Interviewer: The target is Staphostatin B: MDKININVKYLESLSKAEEELLNHFKGEWISQDDSLSVNIRILFAEPSDLEDIYDIKTISTTDNELTLSQTSTQDFVVCLKKKDLQHISYEVMDIEGIGSSKPYLLEKG

The starting nanobody, numbered sequentially along its chain, is: EVQLVESGGGLVQAGGSLRLSCVASGITIDDNIMAWYRQPPGNERDWVATIYGGETKYADSVKGRFTVSRDNAKNTLYLQMNSLEPEDTATYYCWDVFRNIWGQGTLVTVSS

Computed backbone of the complex, before any changes:
């Protein structure tokens, strides 16, 4: 099983609806074939020594979508989309949308 | 354990060529989005090239001189670097973009 850890830096400027969408993505998400686990956490305190710290690049409650980036690799984004209460999709793409990973459908773990 | 290991770096004269290798273990690199980055001495990492499926993209500074490719049988990503310039001097890193896994890097020094 591949394991991906995503630590999202909290933004105080989020609306209540945006916070609710962000909180939906929290936790462990597992692909149906158990080949991939994505663990998403929200960091509320000053960053520590942790690697894999992501900034929110965009959040859309209309599209149920969250995009994340790291400072040193801002040409690429992690794209998360809420599918329903128990499922999200996960993919990585360049910011121009020309190349992307295979999207994964993940179930709440 | 998932690992990326770069090799093939070294000292080369301007105008010369090198081929870098990035060998993956613990995963299969086919269909994954992967990239080469480089870090010049005392500077930040800069994007060099990306490969995804049958498509490739290159930074303007390396277009026409560098070619990224992969060999699925060897689970290896390559960077062919031609017409090297002193400005290409850097530590070159392989990055599995999807898994956010970096290699340790390989140093390329281009002397005039």
């Amino acid at each position: 099983m591949d394991k991906i850890n995503i630590n999202v830096k909290y933004l105080e400027s989020l609306s209540k609806a945006e916070e609710e969408l962000l909180n939906h993505f929290k936790g462990e998400w597992i692909s149906q074939d158990d080949s991939l686990s994505v663990n998403i956490r929200i960091l509320f305190a000053e960053p520590s020594d942790l690697e894999d710290i992501y900034d929110i690049k965009t959040i859309s409650t209309t599209d149920n979508e969250l995009t994340l980036s790291q400072t040193s690799t801002q040409d690429f984004v992690v794209c998360l989309k809420k599918k329903d209460l128990q499922h999200i999709s996960y993919e990585v793409m360049d910011i121009e949308g020309i190349g992307s990973s295979k999207p994964y459908l993940l179930e709440k773990g | 354990e998932v690992q990326l290991v770069e090799s093939g770096g070294g000292l080369v004269q301007a105008g010369g060529s090198l081929r870098l290798s990035c060998v993956a273990s613990g995963i299969t690199i086919d269909d994954n989005i992967m990239a080469w980055y480089r870090q010049p001495p005392g500077n930040e990492r800069d994007w060099v090239a990306t490969i995804y499926g049958g498509e490739t993209k290159y930074a303007d500074s390396v277009k026409g001189r560098f070619t990224v490719s992969r060999d699925n049988a060897k689970n290896t990503l390559y960077l062919q670097m031609n017409s090297l310039e002193p400005e290409d001097t850097a530590t070159y890193y392989c990055w599995d973009v999807f898994r956010n896994i970096w290699g340790q890097g390989t140093l390329v020094t281009v002397s005039s």

All structures and outcomes here are computed predictions, with no binding measured.

The binder's I33, in CDR1, rests against the target's F76. Would the I33Y mutant outcompete the starting design?

Designer: No, plausibly it would lose. No reliable binding pose emerges, so there are no new contacts to read. Tyrosine's larger ring may not fit where isoleucine does.

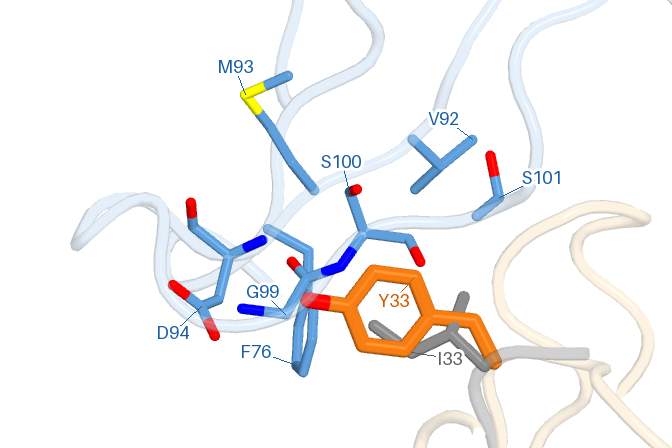
I33Y laid onto the earlier pose near the target's F76, V92 and S100, with the old side chain gray, the new one orange and target residues blue. Throughout, dashed lines are the polar contacts of just the one model drawn; only those that persist from model to model count as bonds in the text.

Interviewer: In CDR3, N100 hydrogen-bonds to the target's D52, Y54 and Q70. Is N100Y predicted to be the better binder?

Designer: No, it is predicted to be worse, and its placement on the target is uncertain. A rigid aromatic ring is probably hard to accommodate where the small amide sits.

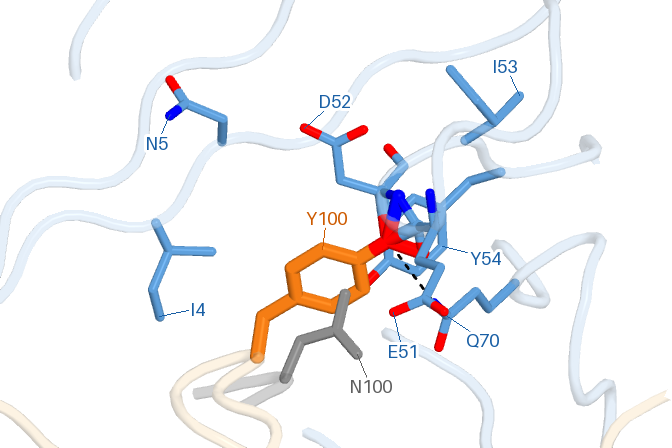
N100Y beside the target's D52, Y54 and Q70.

Interviewer: T50, in CDR2, touches the target's F76. What would you expect T50M to do to binding strength, if anything?

Designer: Probably nothing. Methionine meets the same ring and finds no other partner, so its extra length seems to add little. The starting design remains the current lead.

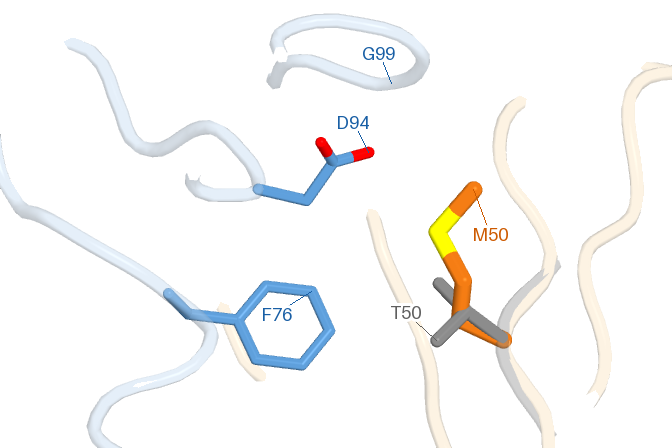
T50M with the target's F76, D94 and G99.

Interviewer: CDR3's R99 lies against the target's D2 and forms a salt bridge with it. Would R99K outcompete the current lead?

Designer: No, it would likely lose, and it has no dependable pose. Lysine keeps the positive charge, which suggests that arginine's reach or its flat, hydrogen-bonding guanidinium group matters too.

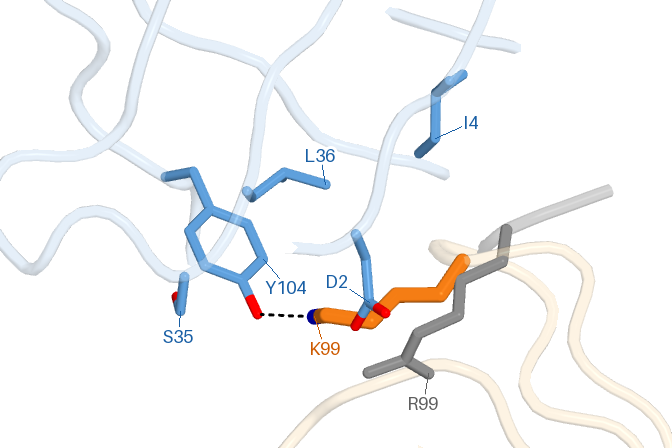
R99K near the target's D2, I4 and Y104.

Interviewer: N100L removes the binder amide that bonds to the target's D52, Y54 and Q70. Is this mutant predicted to bind better?

Designer: No, the prediction is comparable. Leucine instead meets the target's hydrophobic I4, I6 and V78. The binder's V2, T50 and V97 gain contacts with the target's D2, I98 and V92, respectively, while binder K57 loses its salt bridge to target D94 and binder R99 stops packing against D2. The gains may simply offset the losses, and asparagine stays.

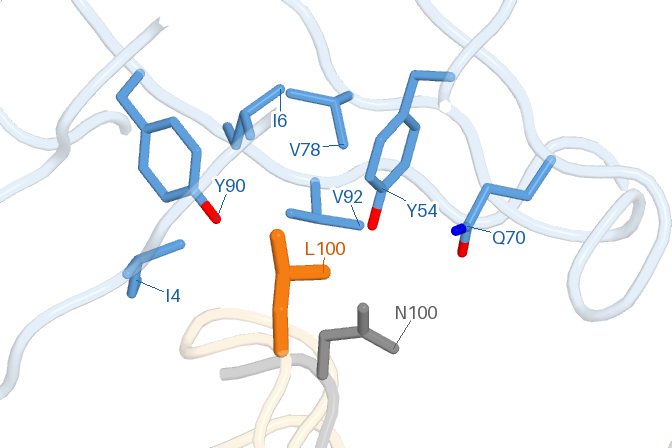
N100L among the target's I4, I6, Y54, Q70 and V78.

Interviewer: R99G strips away the binder side chain that pairs with the target's D2. What effect on binding would you expect?

Designer: It probably weakens it. The model cannot place this mutant with confidence. Glycine offers neither charge nor side-chain packing, and it may also loosen CDR3.

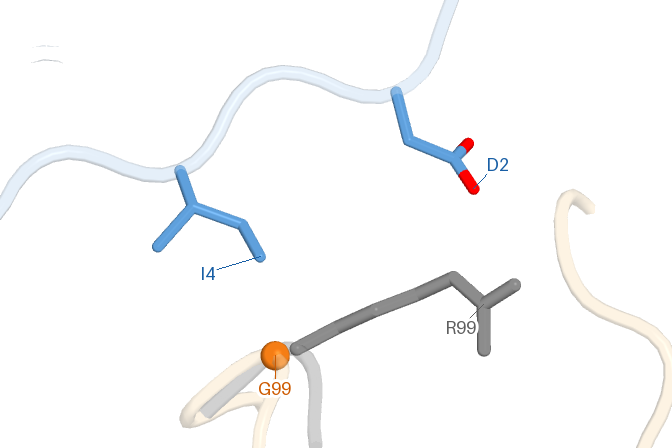
R99G laid onto the earlier pose, with the target's D2 and I4.

Interviewer: V97, also in CDR3, contacts the target's F76. Would V97P beat the current lead to the target?

Designer: Yes, plausibly it would. Proline keeps that contact and also reaches the target's V92. Its nonpolar ring suits these two strand residues, and its restricted backbone may steady the loop. V97P is carried forward.

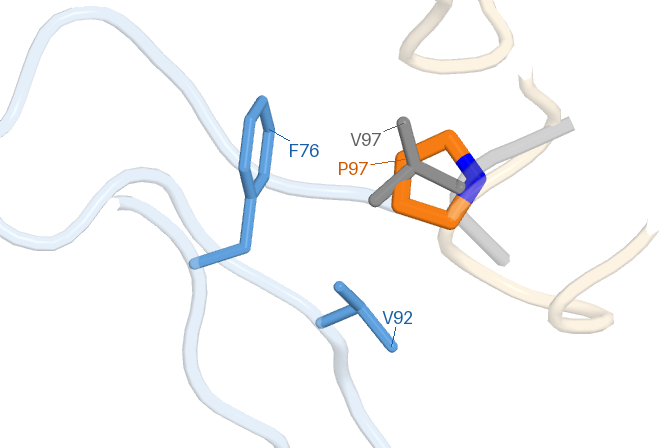
V97P with the target's F76 and V92.

Interviewer: In this lead, CDR2's Y52 lies along the target's G99 and S100, hydrogen-bonding to the S100 backbone. Is Y52W predicted to be the better binder?

Designer: Yes, it is predicted to be better. Tryptophan gives up the hydrogen bond and covers the target's I98 and G99, while the binder's K57 loses contact with that isoleucine. A broader ring against this loop appears to be worth more than the bond. Y52W joins V97P in the current lead.

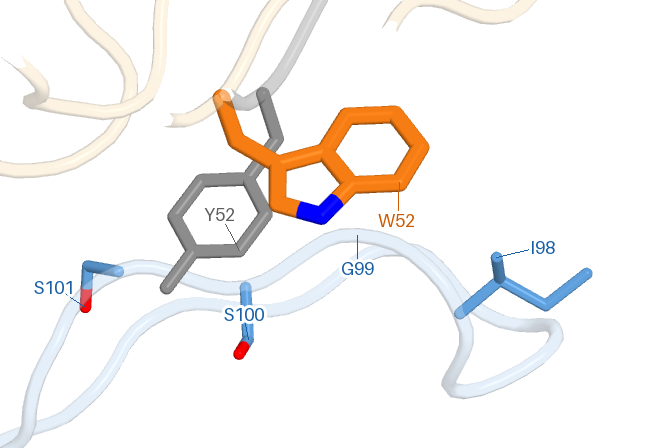
Y52W beside the target loop from I98 to S101.

Interviewer: CDR3's F98 touches the target's I4, L36, Y90, S101 and Y104, and its backbone hydrogen-bonds to Y90. What would you expect F98V to do to binding?

Designer: Probably strengthen it. Valine retains only the backbone bond and the contact with target Y104, and the binder's R99 comes away from target I4. These contacts don't explain the gain, though a compact, branched residue might let the loop sit with less strain. The current lead now includes F98V.

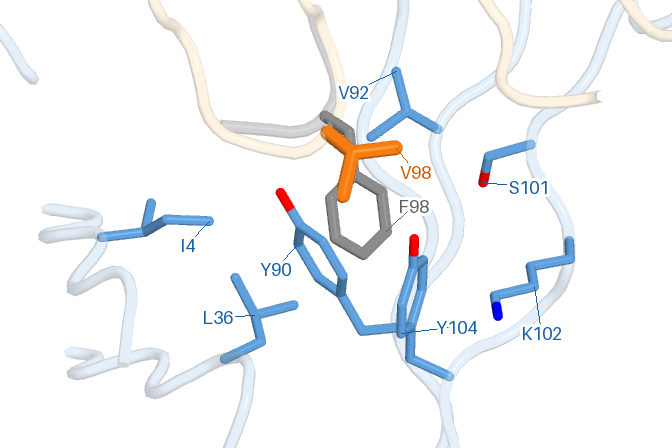
F98V among the target's I4, L36, Y90, S101 and Y104.

Interviewer: The binder's W52 covers the target's I98 and G99. Would W52I outcompete the current lead?

Designer: No, plausibly it would fall behind. Isoleucine touches both, plus the target's S100, and binder K57 regains target I98. However, binder I33 loses its contact with S100, and framework Y37 loses a hydrogen bond to target D75. The broad ring may help seat the rest of the nanobody, so tryptophan stays.

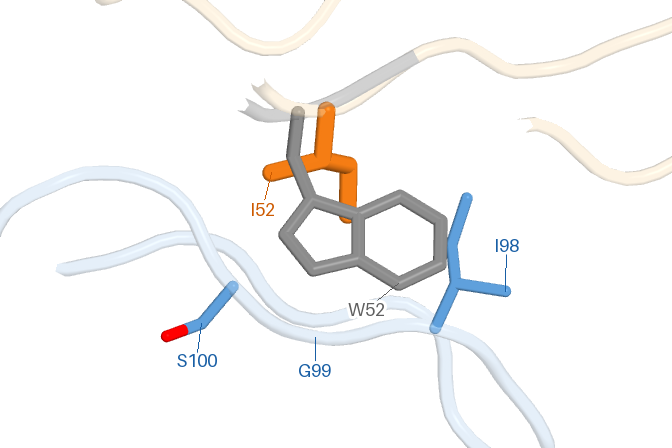
W52I with the target's I98, G99 and S100.

Interviewer: K57, in CDR2, now forms salt bridges with the target's D94 and E96. Is K57P predicted to improve binding?

Designer: No, it is predicted to bind worse. Proline rests on the target's I98, and the binder's I33 and V98 pick up the target's G99 and V92, respectively. Both salt bridges are gone, though, and the added packing apparently cannot replace a positive charge beside two acidic residues.

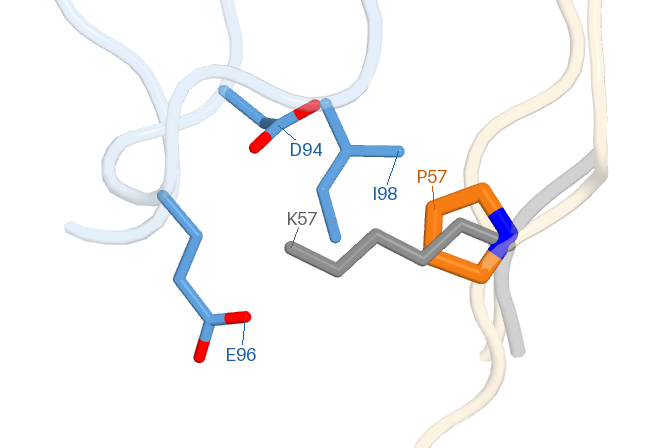
K57P near the target's D94, E96 and I98.

Interviewer: In the current lead, the binder's I33 sits against the target's S100 and S101. How would you expect I33S to affect binding?

Designer: It probably weakens it greatly. No convincing pose is found, so the reason is tentative, but serine is small and polar and may leave unfilled the space that isoleucine occupies.

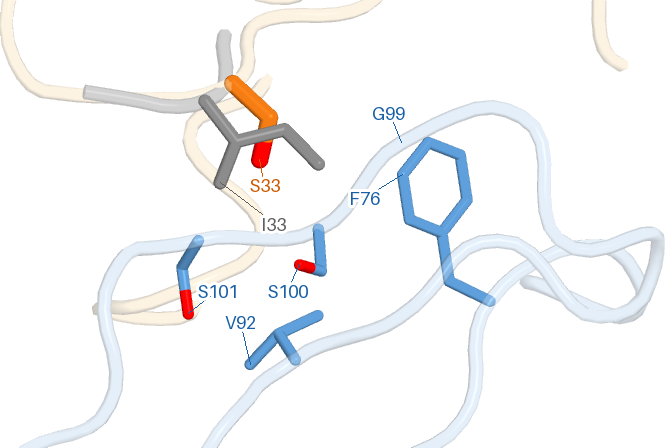
I33S with the target's F76, S100 and S101.

Interviewer: Nearby in CDR1, A35 touches the target's F76. Would A35G outcompete the current lead?

Designer: No, plausibly it would lose by a wide margin. Glycine makes no lasting target contact, and binder K57 loses its salt bridge to target D94. Alanine's single methyl group may fill a snug space against the aromatic ring, and glycine's flexibility could also unsettle the binder's own fold.

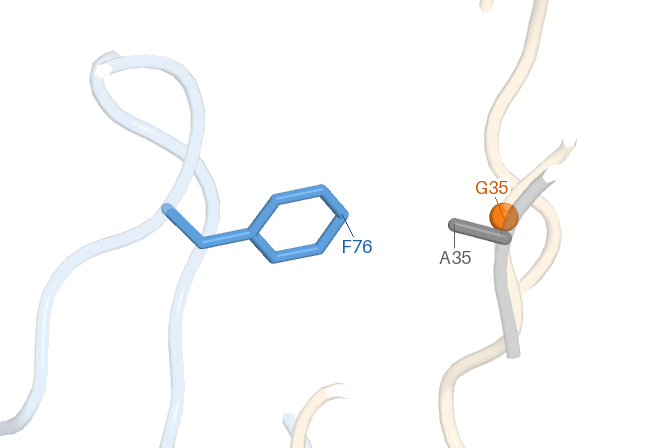
A35G beside the target's F76.

Interviewer: I33E puts an acid where the binder meets the target's S100 and S101. Is it predicted to be the better binder?

Designer: No, it is predicted to be far worse, with no trustworthy pose. Burying a charge is costly, and the target's nearby D94 might repel it. Together with tyrosine and serine, this suggests that the position favors a medium-sized, nonpolar side chain.

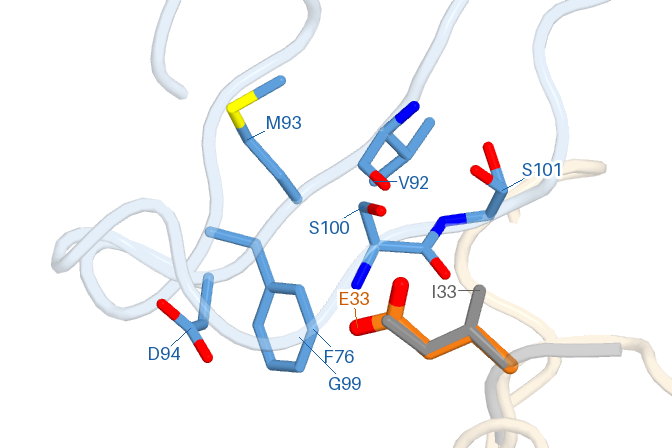
I33E laid onto the earlier pose, with the target's F76, D94, S100 and S101.

Interviewer: K57Y replaces the binder lysine that bridges to the target's D94 and E96. What should that do to binding, if anything?

Designer: Probably weaken it a great deal. The model leaves its position on the target unresolved. Like proline, tyrosine cannot form the salt bridges, and its bulk may be a further burden.

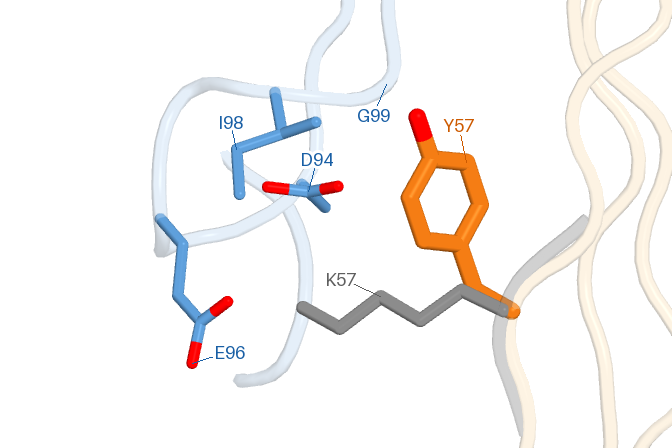
K57Y laid onto the earlier pose, with the target's D94, E96 and I98.

Interviewer: The binder's V98 touches the target's Y104 and bonds through its backbone to target Y90. Would V98A outcompete the current lead?

Designer: No, it would probably lose. The backbone bond survives, but the packing against Y104 disappears. Binder R99 gains a hydrogen bond to Y104 and binder I33 reaches target G99, apparently without making up the difference. With phenylalanine and alanine both behind valine, an intermediate size seems to fit best.

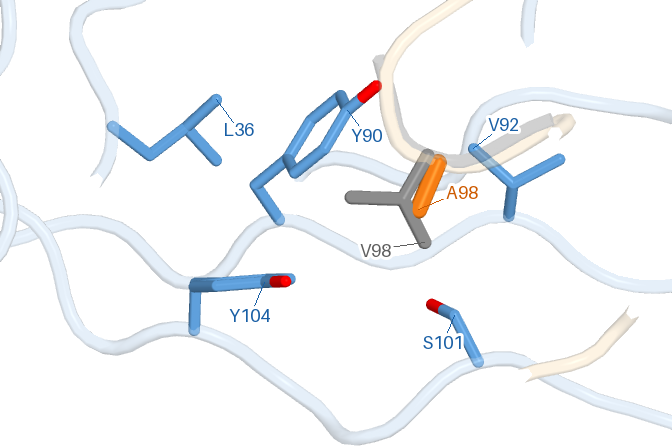
V98A with the target's Y90, V92 and Y104.

Interviewer: R99V puts a short hydrophobic side chain where the binder forms its salt bridge with the target's D2. Is that predicted to bind better?

Designer: No, the prediction is worse. Valine touches the target's D2 and I4 but cannot pair with the charge, and binder K57 also loses its bridge to target D94. As with lysine and glycine, the likely lesson is that arginine supplies a useful combination of charge and shape.

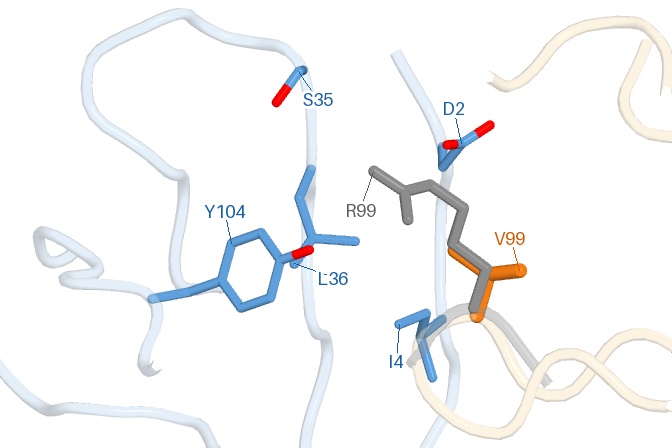
R99V near the target's D2, I4 and L36.

Interviewer: Which design comes out best overall?

Designer: V97P+Y52W+F98V, which is predicted to bind far better than the start and has a confidently modelled interface. Its sequence is: EVQLVESGGGLVQAGGSLRLSCVASGITIDDNIMAWYRQPPGNERDWVATIWGGETKYADSVKGRFTVSRDNAKNTLYLQMNSLEPEDTATYYCWDPVRNIWGQGTLVTVSS

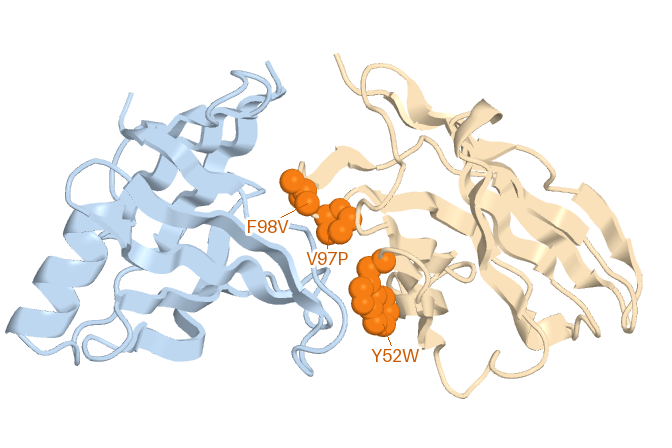
The whole final complex, with the target pale blue, the binder pale orange and the side chains of V97P+Y52W+F98V as orange spheres.

Interviewer: What does this target want from a binder?

Designer: The predictions favor close packing around the target's F76, supplied by the binder's A35, Y37, T50, W95 and P97. Alanine's methyl appears important at 35, and proline at 97 extends the patch to target V92. The binder's Y37, W47, W95 and W102 also cover the target's T73 and D75, although no mutation tests them.

Around that core, the favored binder residues are isoleucine at 33 and a broad aromatic ring at 52, both against the target loop from I98 to S101. Binder position 98 does best with valine, which touches target Y104 while its backbone bonds to target Y90. The target's acidic residues call for positive partners: lysine at binder position 57 for D94 and E96, and arginine at 99 for D2. There is some latitude at binder positions 50 and 100, which accept methionine and leucine, respectively, in the starting design.

In the binder, the predictions argue against polar, charged or bulky replacements at 33, glycine at 35, tyrosine at 100, and shrinking W52 to isoleucine or V98 to alanine. They also disfavor removing either positive charge, or even exchanging R99 for lysine.